The target is ribosomal-protein-alanine acetyltransferase from Caldisphaera, or possibly one domain of it: MEVKIRPCTSNDMKHILSIESESFAEGERYSRSIFLYYIMFKKAILLVASIDNNIVGYSLGYMEDEEVGHIVSIAVKKAYRNNGIGTKLMESIENELKSRGAKLIKLEVSVDNNARKLYEKLGYKMIKLLPMYYGNRDGILMIKEFT

The starting design is a 77-residue minibinder: EPRPTVVLIKKDDGGWEAIVYYLDGSVEVFDLSDYSDDEIVVLQRALLNNFDVLVTNEEGEIIIDTSDYEPVEPRPH

The predicted pose of the binder on its target:
Amino acid sequence: MEVKIRPCTSNDMKHILSIESESFAEGERYSRSIFLYYIMFKKAILLVASIDNNIVGYSLGYMEDEEVGHIVSIAVKKAYRNNGIGTKLMESIENELKSRGAKLIKLEVSVDNNARKLYEKLGYKMIKLLPMYYGNRDGILMIKEFT
Amino acid sequence: EPRPTVVLIKKDDGGWEAIVYYLDGSVEVFDLSDYSDDEIVVLQRALLNNFDVLVTNEEGEIIIDTSDYEPVEPRPH
Repeated sequence: MEVKIRPCTSNDMKHILSIESESFAEGERYSRSIFLYYIMFKKAILLVASIDNNIVGYSLGYMEDEEVGHIVSIAVKKAYRNNGIGTKLMESIENELKSRGAKLIKLEVSVDNNARKLYEKLGYKMIKLLPMYYGNRDGILMIKEFT
Repeated sequence: EPRPTVVLIKKDDGGWEAIVYYLDGSVEVFDLSDYSDDEIVVLQRALLNNFDVLVTNEEGEIIIDTSDYEPVEPRPH
């Protein structure tokens, strides 16, 4: 199973929204307006993962400061999870942020989200508890620094 | 502190368009023909965090007073 990572195109948006809908609770889902808002920053990087031309995942990040990248969303279609796609999406967006000057990348994750273990394996460290960040759940700020 | 400007244009046919004027002088146009008015309100409220936002008709007349809307910052997930 060959996974290809590429920048998002306009035709991908409906597939990204489908993945968003199955991945996040109703009050947490991004609409296409929110994705467009991030794209309008011109710093936003939106990558899609495809298998046989089917969109199976995405990652979204941007340069929050001259040397600080922020990964704000990542999701993999439920049927394709645990096949290394999340790792490839993370590595690809990290490389894009680093190429834009990032020396530090941050993200937030729910305290009970299994993705935390993936981020730790990728070198992210837990820095700060974010009380009730998701409305009804605590979040954790995680950071990865580059030398 | 200067901010980039976005103009959200309600076209005569009921569709939408956005023109973004970035601080580096570049201009980008987005075709939003299939966006609903509600989707534009969501976009407008997010844009207010980072942009000066104008909402006009095709003739350039202001049709919505953006001071009536509080910005809504998207929460990362």

The site centers on a target helix carrying R32, S33, I34, L36, Y37 and M40, with F41 and K42 just beyond it. The binder covers this stretch with its first helix, its second and third strands and nearby loops. Its C-terminal tail reaches into a neighboring pocket lined by the target's E20, F24, Y30, V72 and S73. All the structures and binding effects described here are computed, and none has been measured.

Each variant is built on the current lead and compared with it, beginning with the starting design. Changes always refer to the binder.

What does A46P do to the binder's first helix, where the alanine rests against the target's Y37? Predicted affinity falls. Proline still touches Y37, but the binder's V20 and Y22 lose contacts with the target's M40, and several strand residues meet its F41. Proline lacks the backbone NH that a helix normally uses, so it may distort the helix and shift the fit.

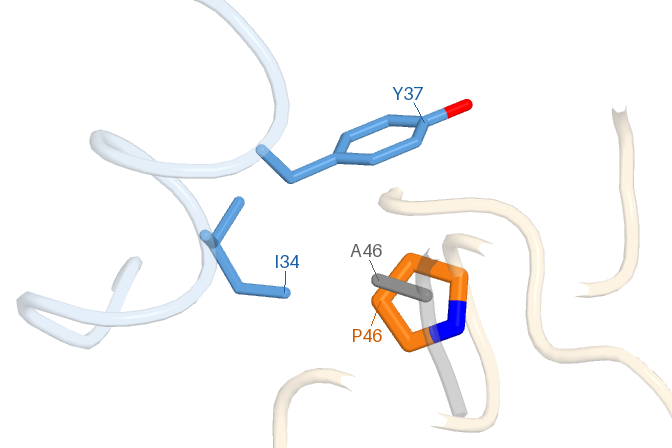
A46P beside the target's I34 and Y37, with the old side chain in gray, the new one in orange and target residues in blue. Here and below, any dashes link polar atoms that lie close in one sampled model; only those that persist from model to model count as bonds in the text.

How about Y22L+D34N+V42E+L47M? On the target, Y22 hydrogen-bonds to the M40 backbone, D34 forms a salt bridge with R32, V42 lies against S33 and I34, and L47 against Y37 and M40. The variant is expected to be a much weaker binder. L22 loses touch, neutral N34 keeps only a backbone hydrogen bond, E42 gives up I34 and bonds to the target's S31, and M47 swaps M40 for F41. Any of these could contribute.

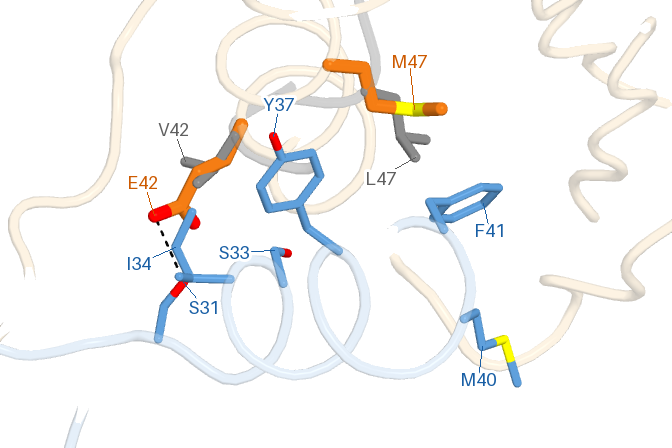
V42E and L47M with the target's S31, S33, I34, Y37, M40 and F41.

What happens with S36D+A46P, which changes a loop serine with no lasting target contact along with the alanine on the target's Y37? The pair is predicted to be very damaging. The binder again slips from the target's M40 toward F41. The drop is larger than with proline alone, which suggests an added cost from D36, though it makes no steady contact that would explain one.

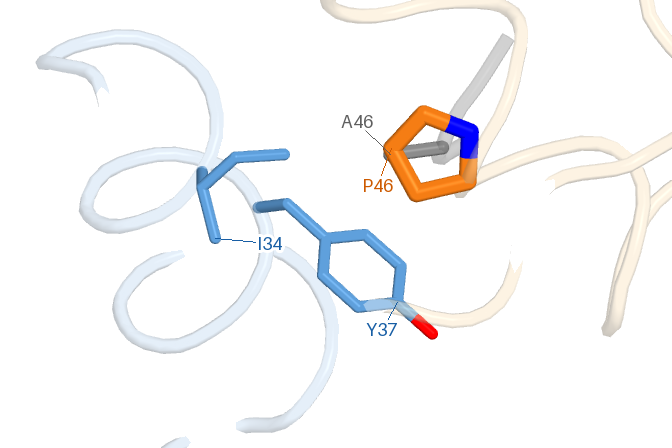
A46P next to the target's I34 and Y37.

Next, what of F30Y+L32M+D34Y+Y35K? The binder's F30, L32 and Y35 all gather around the target's L36, while D34 pairs with its R32. This is a far poorer predicted binder, with no reliable placement on the target. Removing an acid and adding a lysine beside R32 plausibly turns attraction into repulsion, but the four changes cannot be separated.

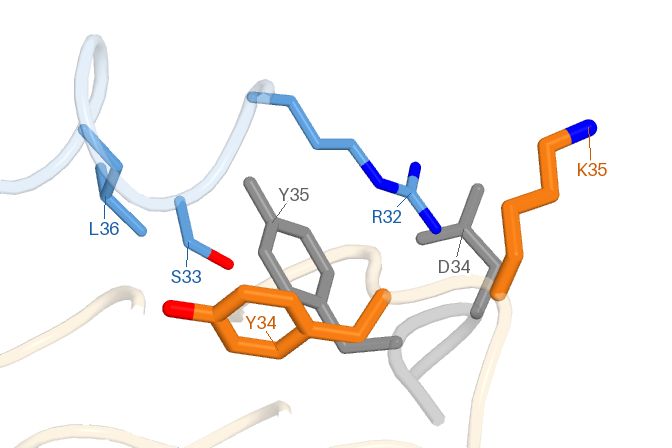
Y35K and D34Y near the target's R32, S33 and L36, with the variant overlaid on the earlier design's pose.

Where does A18R+Y22V+Y35R+L47R lead? A18 only grazes the target's M40, Y22 bonds to that residue's backbone, Y35 covers R32 and L36, and L47 sits on Y37 and M40. Predicted affinity falls sharply, and the binding mode becomes uncertain. Three arginines probably make a poor match for a largely nonpolar surface flanked by positive charges.

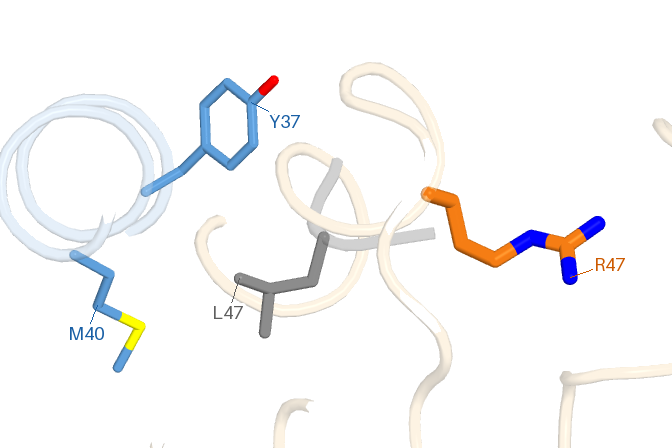
L47R by the target's Y37 and M40, with the variant overlaid on the earlier design's pose.

And H77K, at the tip of the tail? The histidine occupies the pocket, hydrogen-bonding to the target's E20 and S73 and lying against F24 and Y30. The change is predicted to be helpful, and this variant becomes the current lead. Lysine forms a salt bridge with E20, adds a hydrogen bond to the target's Y58 and retains the aromatic packing. It likely suits the pocket because its hydrocarbon stem can pass the rings and deliver a full positive charge to the acid.

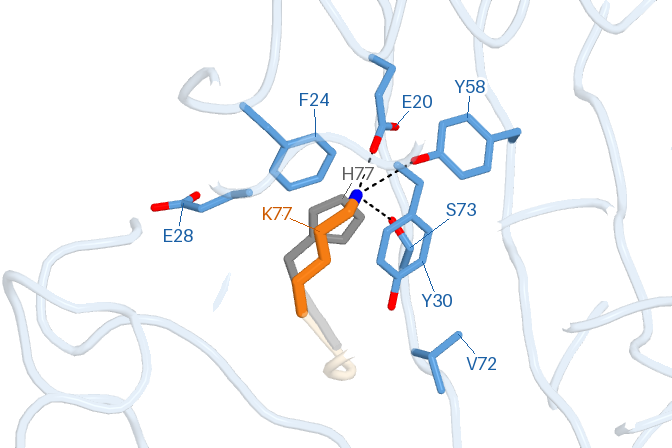
H77K among the target's E20, F24, E28, Y30, Y58, V72 and S73.

What comes of E39Y+P74D+P76S+K77R? E39 is salt-bridged to the target's R32, P74 nestles against I34, Y37 and Y38, P76 touches H70 and V72, and K77 pairs with E20. The set is predicted to be very harmful, and no dependable complex emerges. Arginine preserves the tail's positive tip, so likelier causes are the missing acid at 39 and the loss of two prolines that may stiffen the tail.

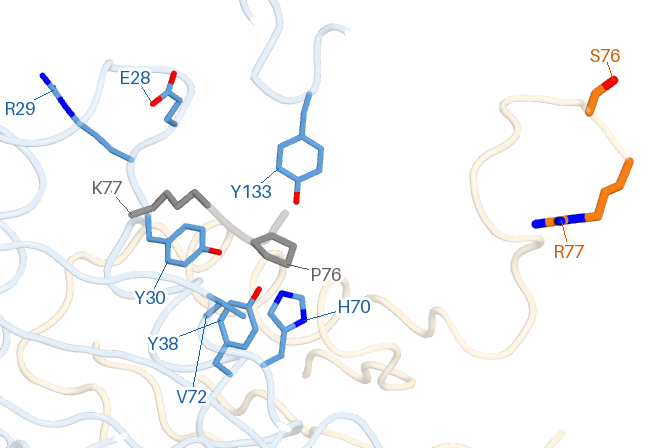
K77R and P76S with the target's E28, R29, Y30, Y38, H70, V72 and Y133, the variant overlaid on the earlier design's pose.

How does Y22I+Y35M+L43I+R75F fare? The tyrosines meet the target's M40 backbone and its R32 and L36, L43 spans S33, L36, Y37 and M40, and R75 bonds to Y30 and Y133. A much weaker binder is expected. I22 makes no steady contact, M35 leaves R32, and I43 reaches only S33, although F75 still lies against Y133. Every replacement is hydrophobic, so shape and the lost hydrogen bonds appear to matter as well.

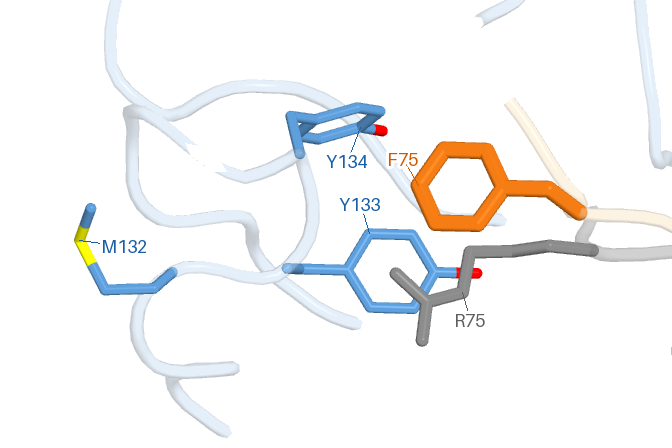
R75F alongside the target's M132, Y133 and Y134.

What is the effect of V42Y+P74F, at two positions that both touch the target's I34? Predicted affinity drops steeply. Both rings reach I34, but the binder's L43 and L47 lose the target's Y37, and L43 also loses M40. The extra bulk may be prying the helices apart.

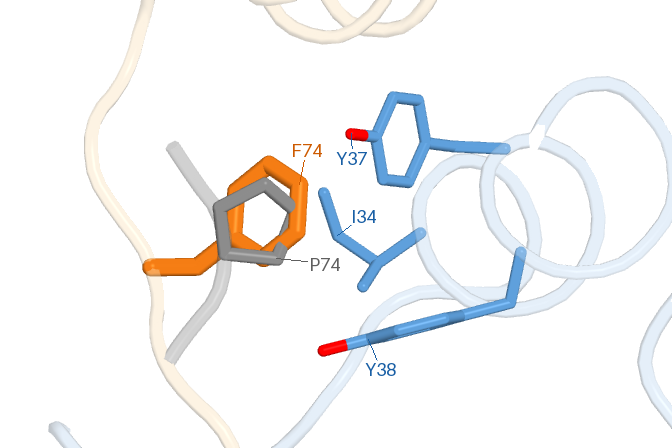
P74F with the target's I34, Y37 and Y38.

What about K11L+V42L+Q44M+N50H? K11, on the first strand, and Q44, on the first helix, have no stable target partners. V42 touches the target's S33 and I34, and N50 hydrogen-bonds to Y37 and meets F41. The result is a better predicted binder, and all four changes pass into the current lead. L42 keeps valine's partners, H50 packs against both Y37 and F41, and L11 and M44 stay off the interface. Leucine and methionine favor helices and histidine offers a ring to aromatic neighbors, but no single change can take the credit.

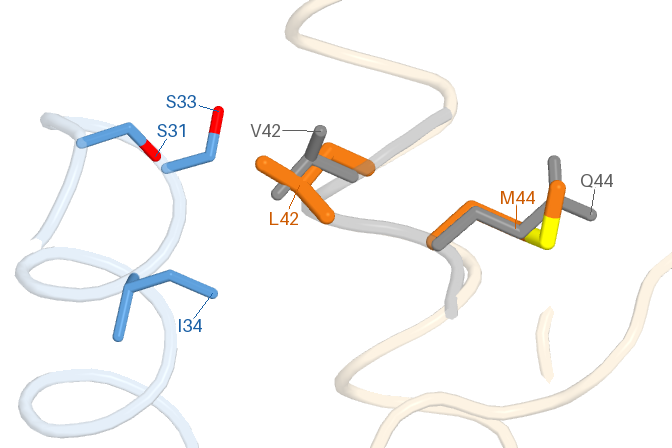
V42L and Q44M near the target's S31, S33 and I34.

Does L54Y matter, on a fourth-strand position with no regular target contact? It is predicted to be harmless, with no clear gain, and is not kept. The tyrosine finds no steady partner either, which probably explains the indifference.

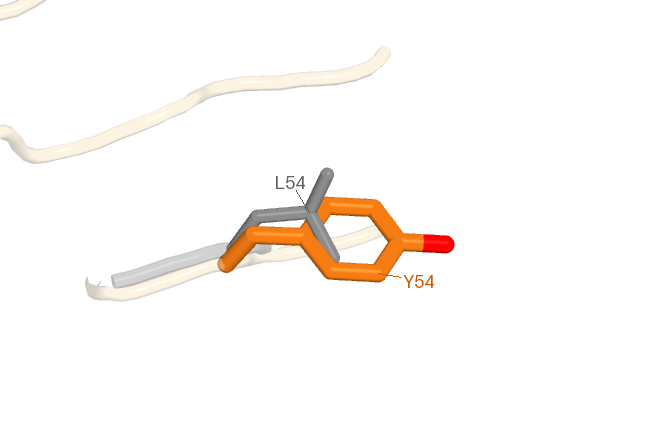
L54Y, with no target residue close enough to draw.

What follows from Y22H+D34Q+E39K+F51Y? Y22 holds the target's M40 backbone, D34 and E39 both pair with R32, and F51 touches F41. The combination is predicted to be severely damaging, leaving the binder without a trustworthy position. R32 loses both acidic partners and is offered a lysine, a plausible cause, though the two ring substitutions may add to it.

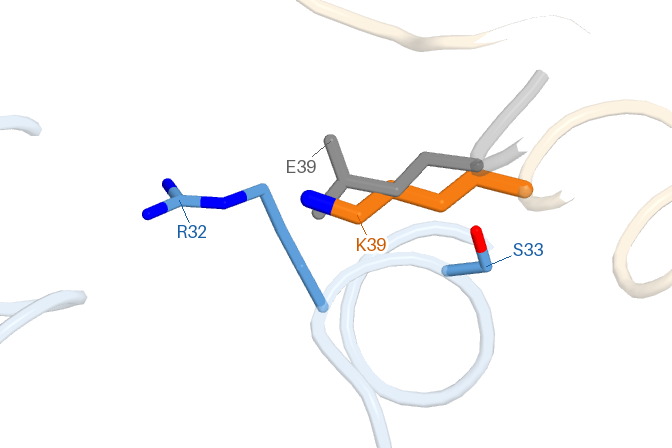
E39K beside the target's R32 and S33.

What do E28K+T66P do, given that neither the binder's third-strand E28 nor its loop T66 has a steady target contact? Predicted affinity rises, and the pair joins the current lead. Neither new residue settles against the target, but nearby the binder's Y22, D24 and S26 engage the target's K42 through packing, a salt bridge and a hydrogen bond, respectively. The benefit seems indirect, perhaps from a repositioned strand or a stiffer loop.

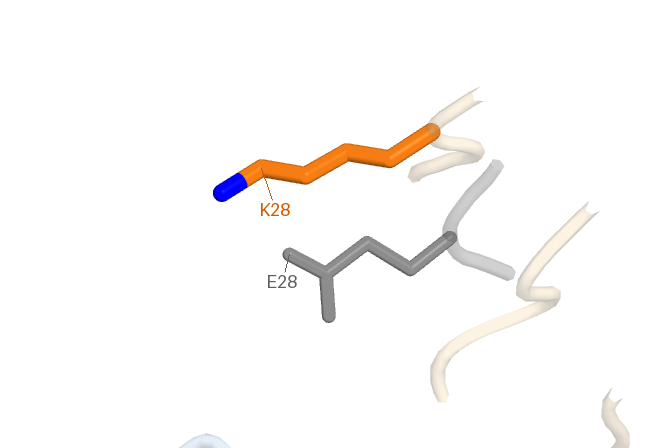
E28K on the binder, with no target residue near enough to show.

How does the interface respond to L32R+Y35E+R75A+K77E? L32 and Y35 cover the target's L36, R75 bonds to Y30 and Y133, and K77 pairs with E20. This variant is expected to be a far weaker binder and cannot be docked with confidence. Charges replace the nonpolar cover on L36 and an acid replaces the partner of E20, so both parts of the site probably suffer.

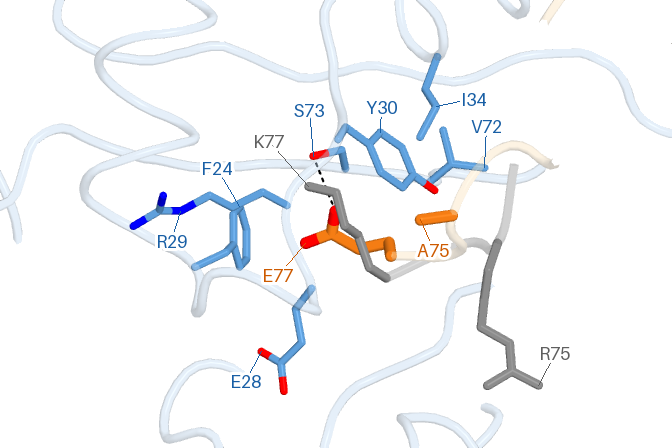
K77E and R75A with the target's F24, E28, R29, Y30, I34, V72 and S73.

And Y22N+F30D+L32Q+L42K? Y22 meets the target's M40 and K42, F30 and L32 share L36, and L42 rests on S33 and I34. Predicted affinity falls a long way. None of the new residues holds a contact, and the binder's D24 and S26 release the target's K42. Polar side chains presumably have little to gain from the greasy parts of this helix.

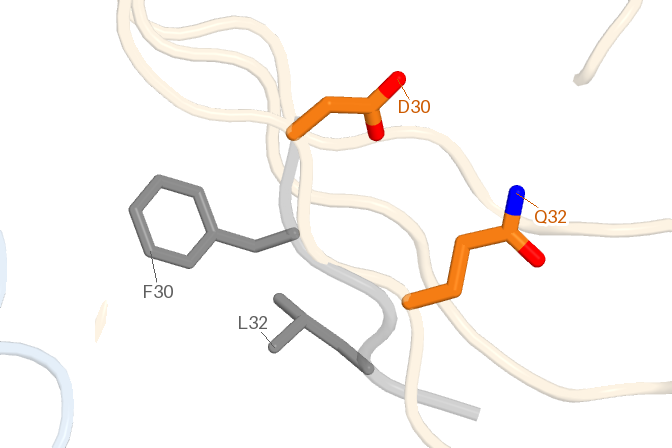
F30D and L32Q, with the old binder overlaid on the new pose and no target residue close enough to draw.

What happens with L42V+M44I+R75L+K77R? L42 touches the target's S33 and I34, M44 has no steady partner, R75 bonds to Y30 and Y133, and K77 pairs with E20. The set is predicted to be tolerated, about level with the current lead, which stays. V42 keeps the same partners, I44 remains off the interface, and R77 preserves the salt bridge. L75 loses Y133 but still bonds to Y30 through its backbone. This suggests that positive charge matters more at 77 than at 75.

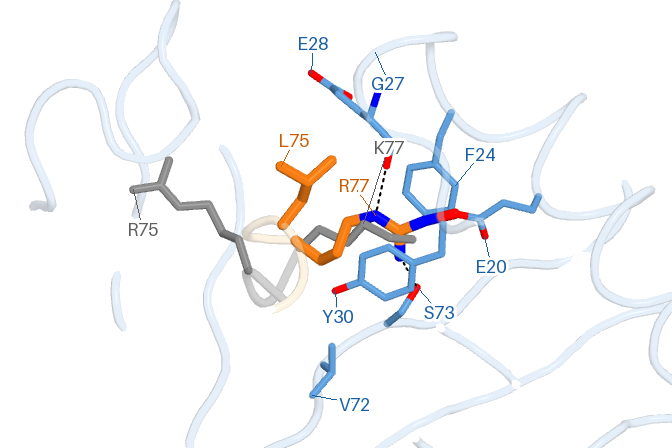
K77R and R75L among the target's E20, F24, G27, E28, Y30, V72 and S73.

What does Y22K+D24Y+E39Q+F51H bring? Y22 and D24 attend to the target's K42, E39 pairs with R32, and F51 lies on M40 and F41. It is a much poorer predicted binder. Both salt bridges vanish, H51 only brushes F41, and K22 gives up the M40 hydrogen bond and lands near the target's like-charged K43. Poorer charge matching and thinner packing may both contribute.

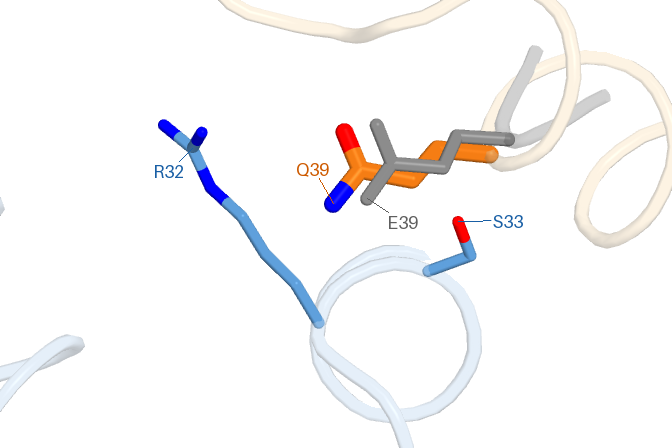
E39Q next to the target's R32 and S33.

What about Y35V alone, at the loop tyrosine that lies across the target's R32 and L36? The change is predicted to be very harmful. Valine still touches R32 but misses L36, and farther away the binder's V20 loses the target's M40 and D24 loses its salt bridge. The large ring seems to help seat the whole binder, a job for which valine is probably too short.

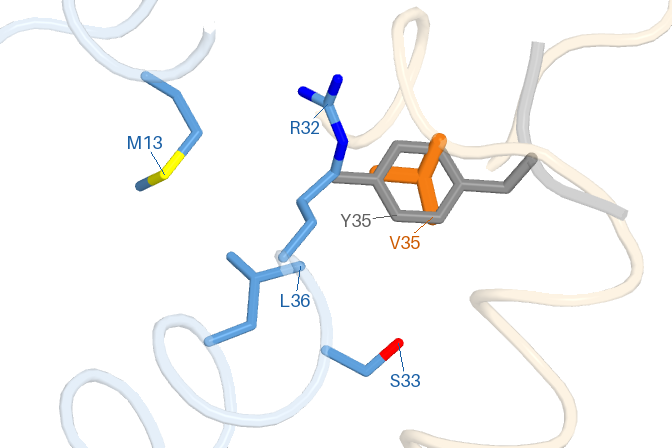
Y35V with the target's M13, R32, S33 and L36.

How does L43F+K77E turn out? L43 fits against the target's L36, Y37 and M40, while K77 fills the pocket at E20. Predicted affinity falls heavily. F43 loses Y37, and E77 abandons the pocket to make backbone hydrogen bonds with the target's G27, E28 and R29. Repulsion from E20 is a likely reason, though the larger ring at 43 may share the blame.

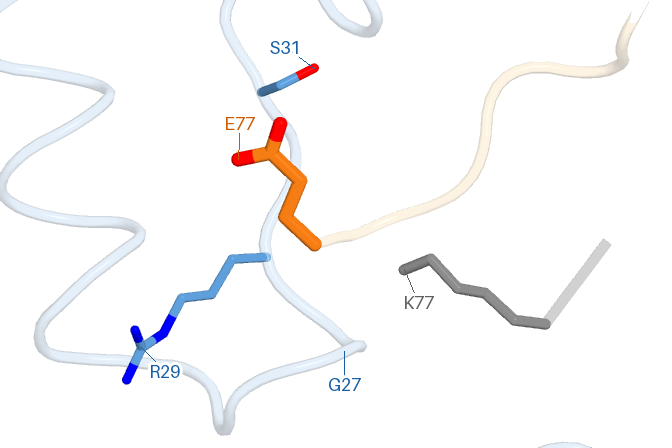
K77E near the target's G27, R29 and S31, with the old binder overlaid on the new pose.

The best design overall carries K11L+E28K+V42L+Q44M+N50H+T66P+H77K. It is expected to be a much stronger binder than the start, and its interface is modelled with confidence.

Its sequence is: EPRPTVVLIKLDDGGWEAIVYYLDGSVKVFDLSDYSDDEIVLLMRALLNHFDVLVTNEEGEIIIDPSDYEPVEPRPK

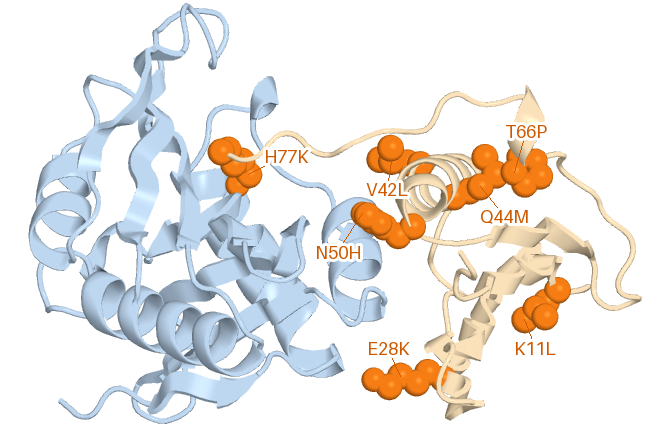
The final complex, with the target in pale blue, the binder in pale orange and side chains that differ from the start as orange spheres.

For this target, the predictions favor a close-fitting nonpolar surface with matched charges at its edges. The binder's V20, F30, L32, L43, A46, L47 and F51 cover the target's L36, Y37, M40 and F41. Binder position 35 wants a large side chain such as tyrosine that spans the target's R32 and L36. Valine or leucine suits position 42, and histidine fits at 50. Y22 supplies a hydrogen bond to the target's M40 backbone, and every variant replacing it is a far poorer predicted binder, though always alongside other changes.

At the edges, the predictions favor acids at binder positions 34 and 39 for the target's R32, and at 24 for its K42. The tail, with prolines at 74 and 76, should end in a long positive side chain that reaches the target's E20. Lysine has the clearest support there, and arginine appears tolerated.

The predictions argue against proline at 46 and a small residue at 35. With less certainty, since the changes come in groups, they also discourage an acid at 77, added positive charge facing the target's R32 or K43, charged groups in the nonpolar patch, and bulky rings at 42, 43 or 74.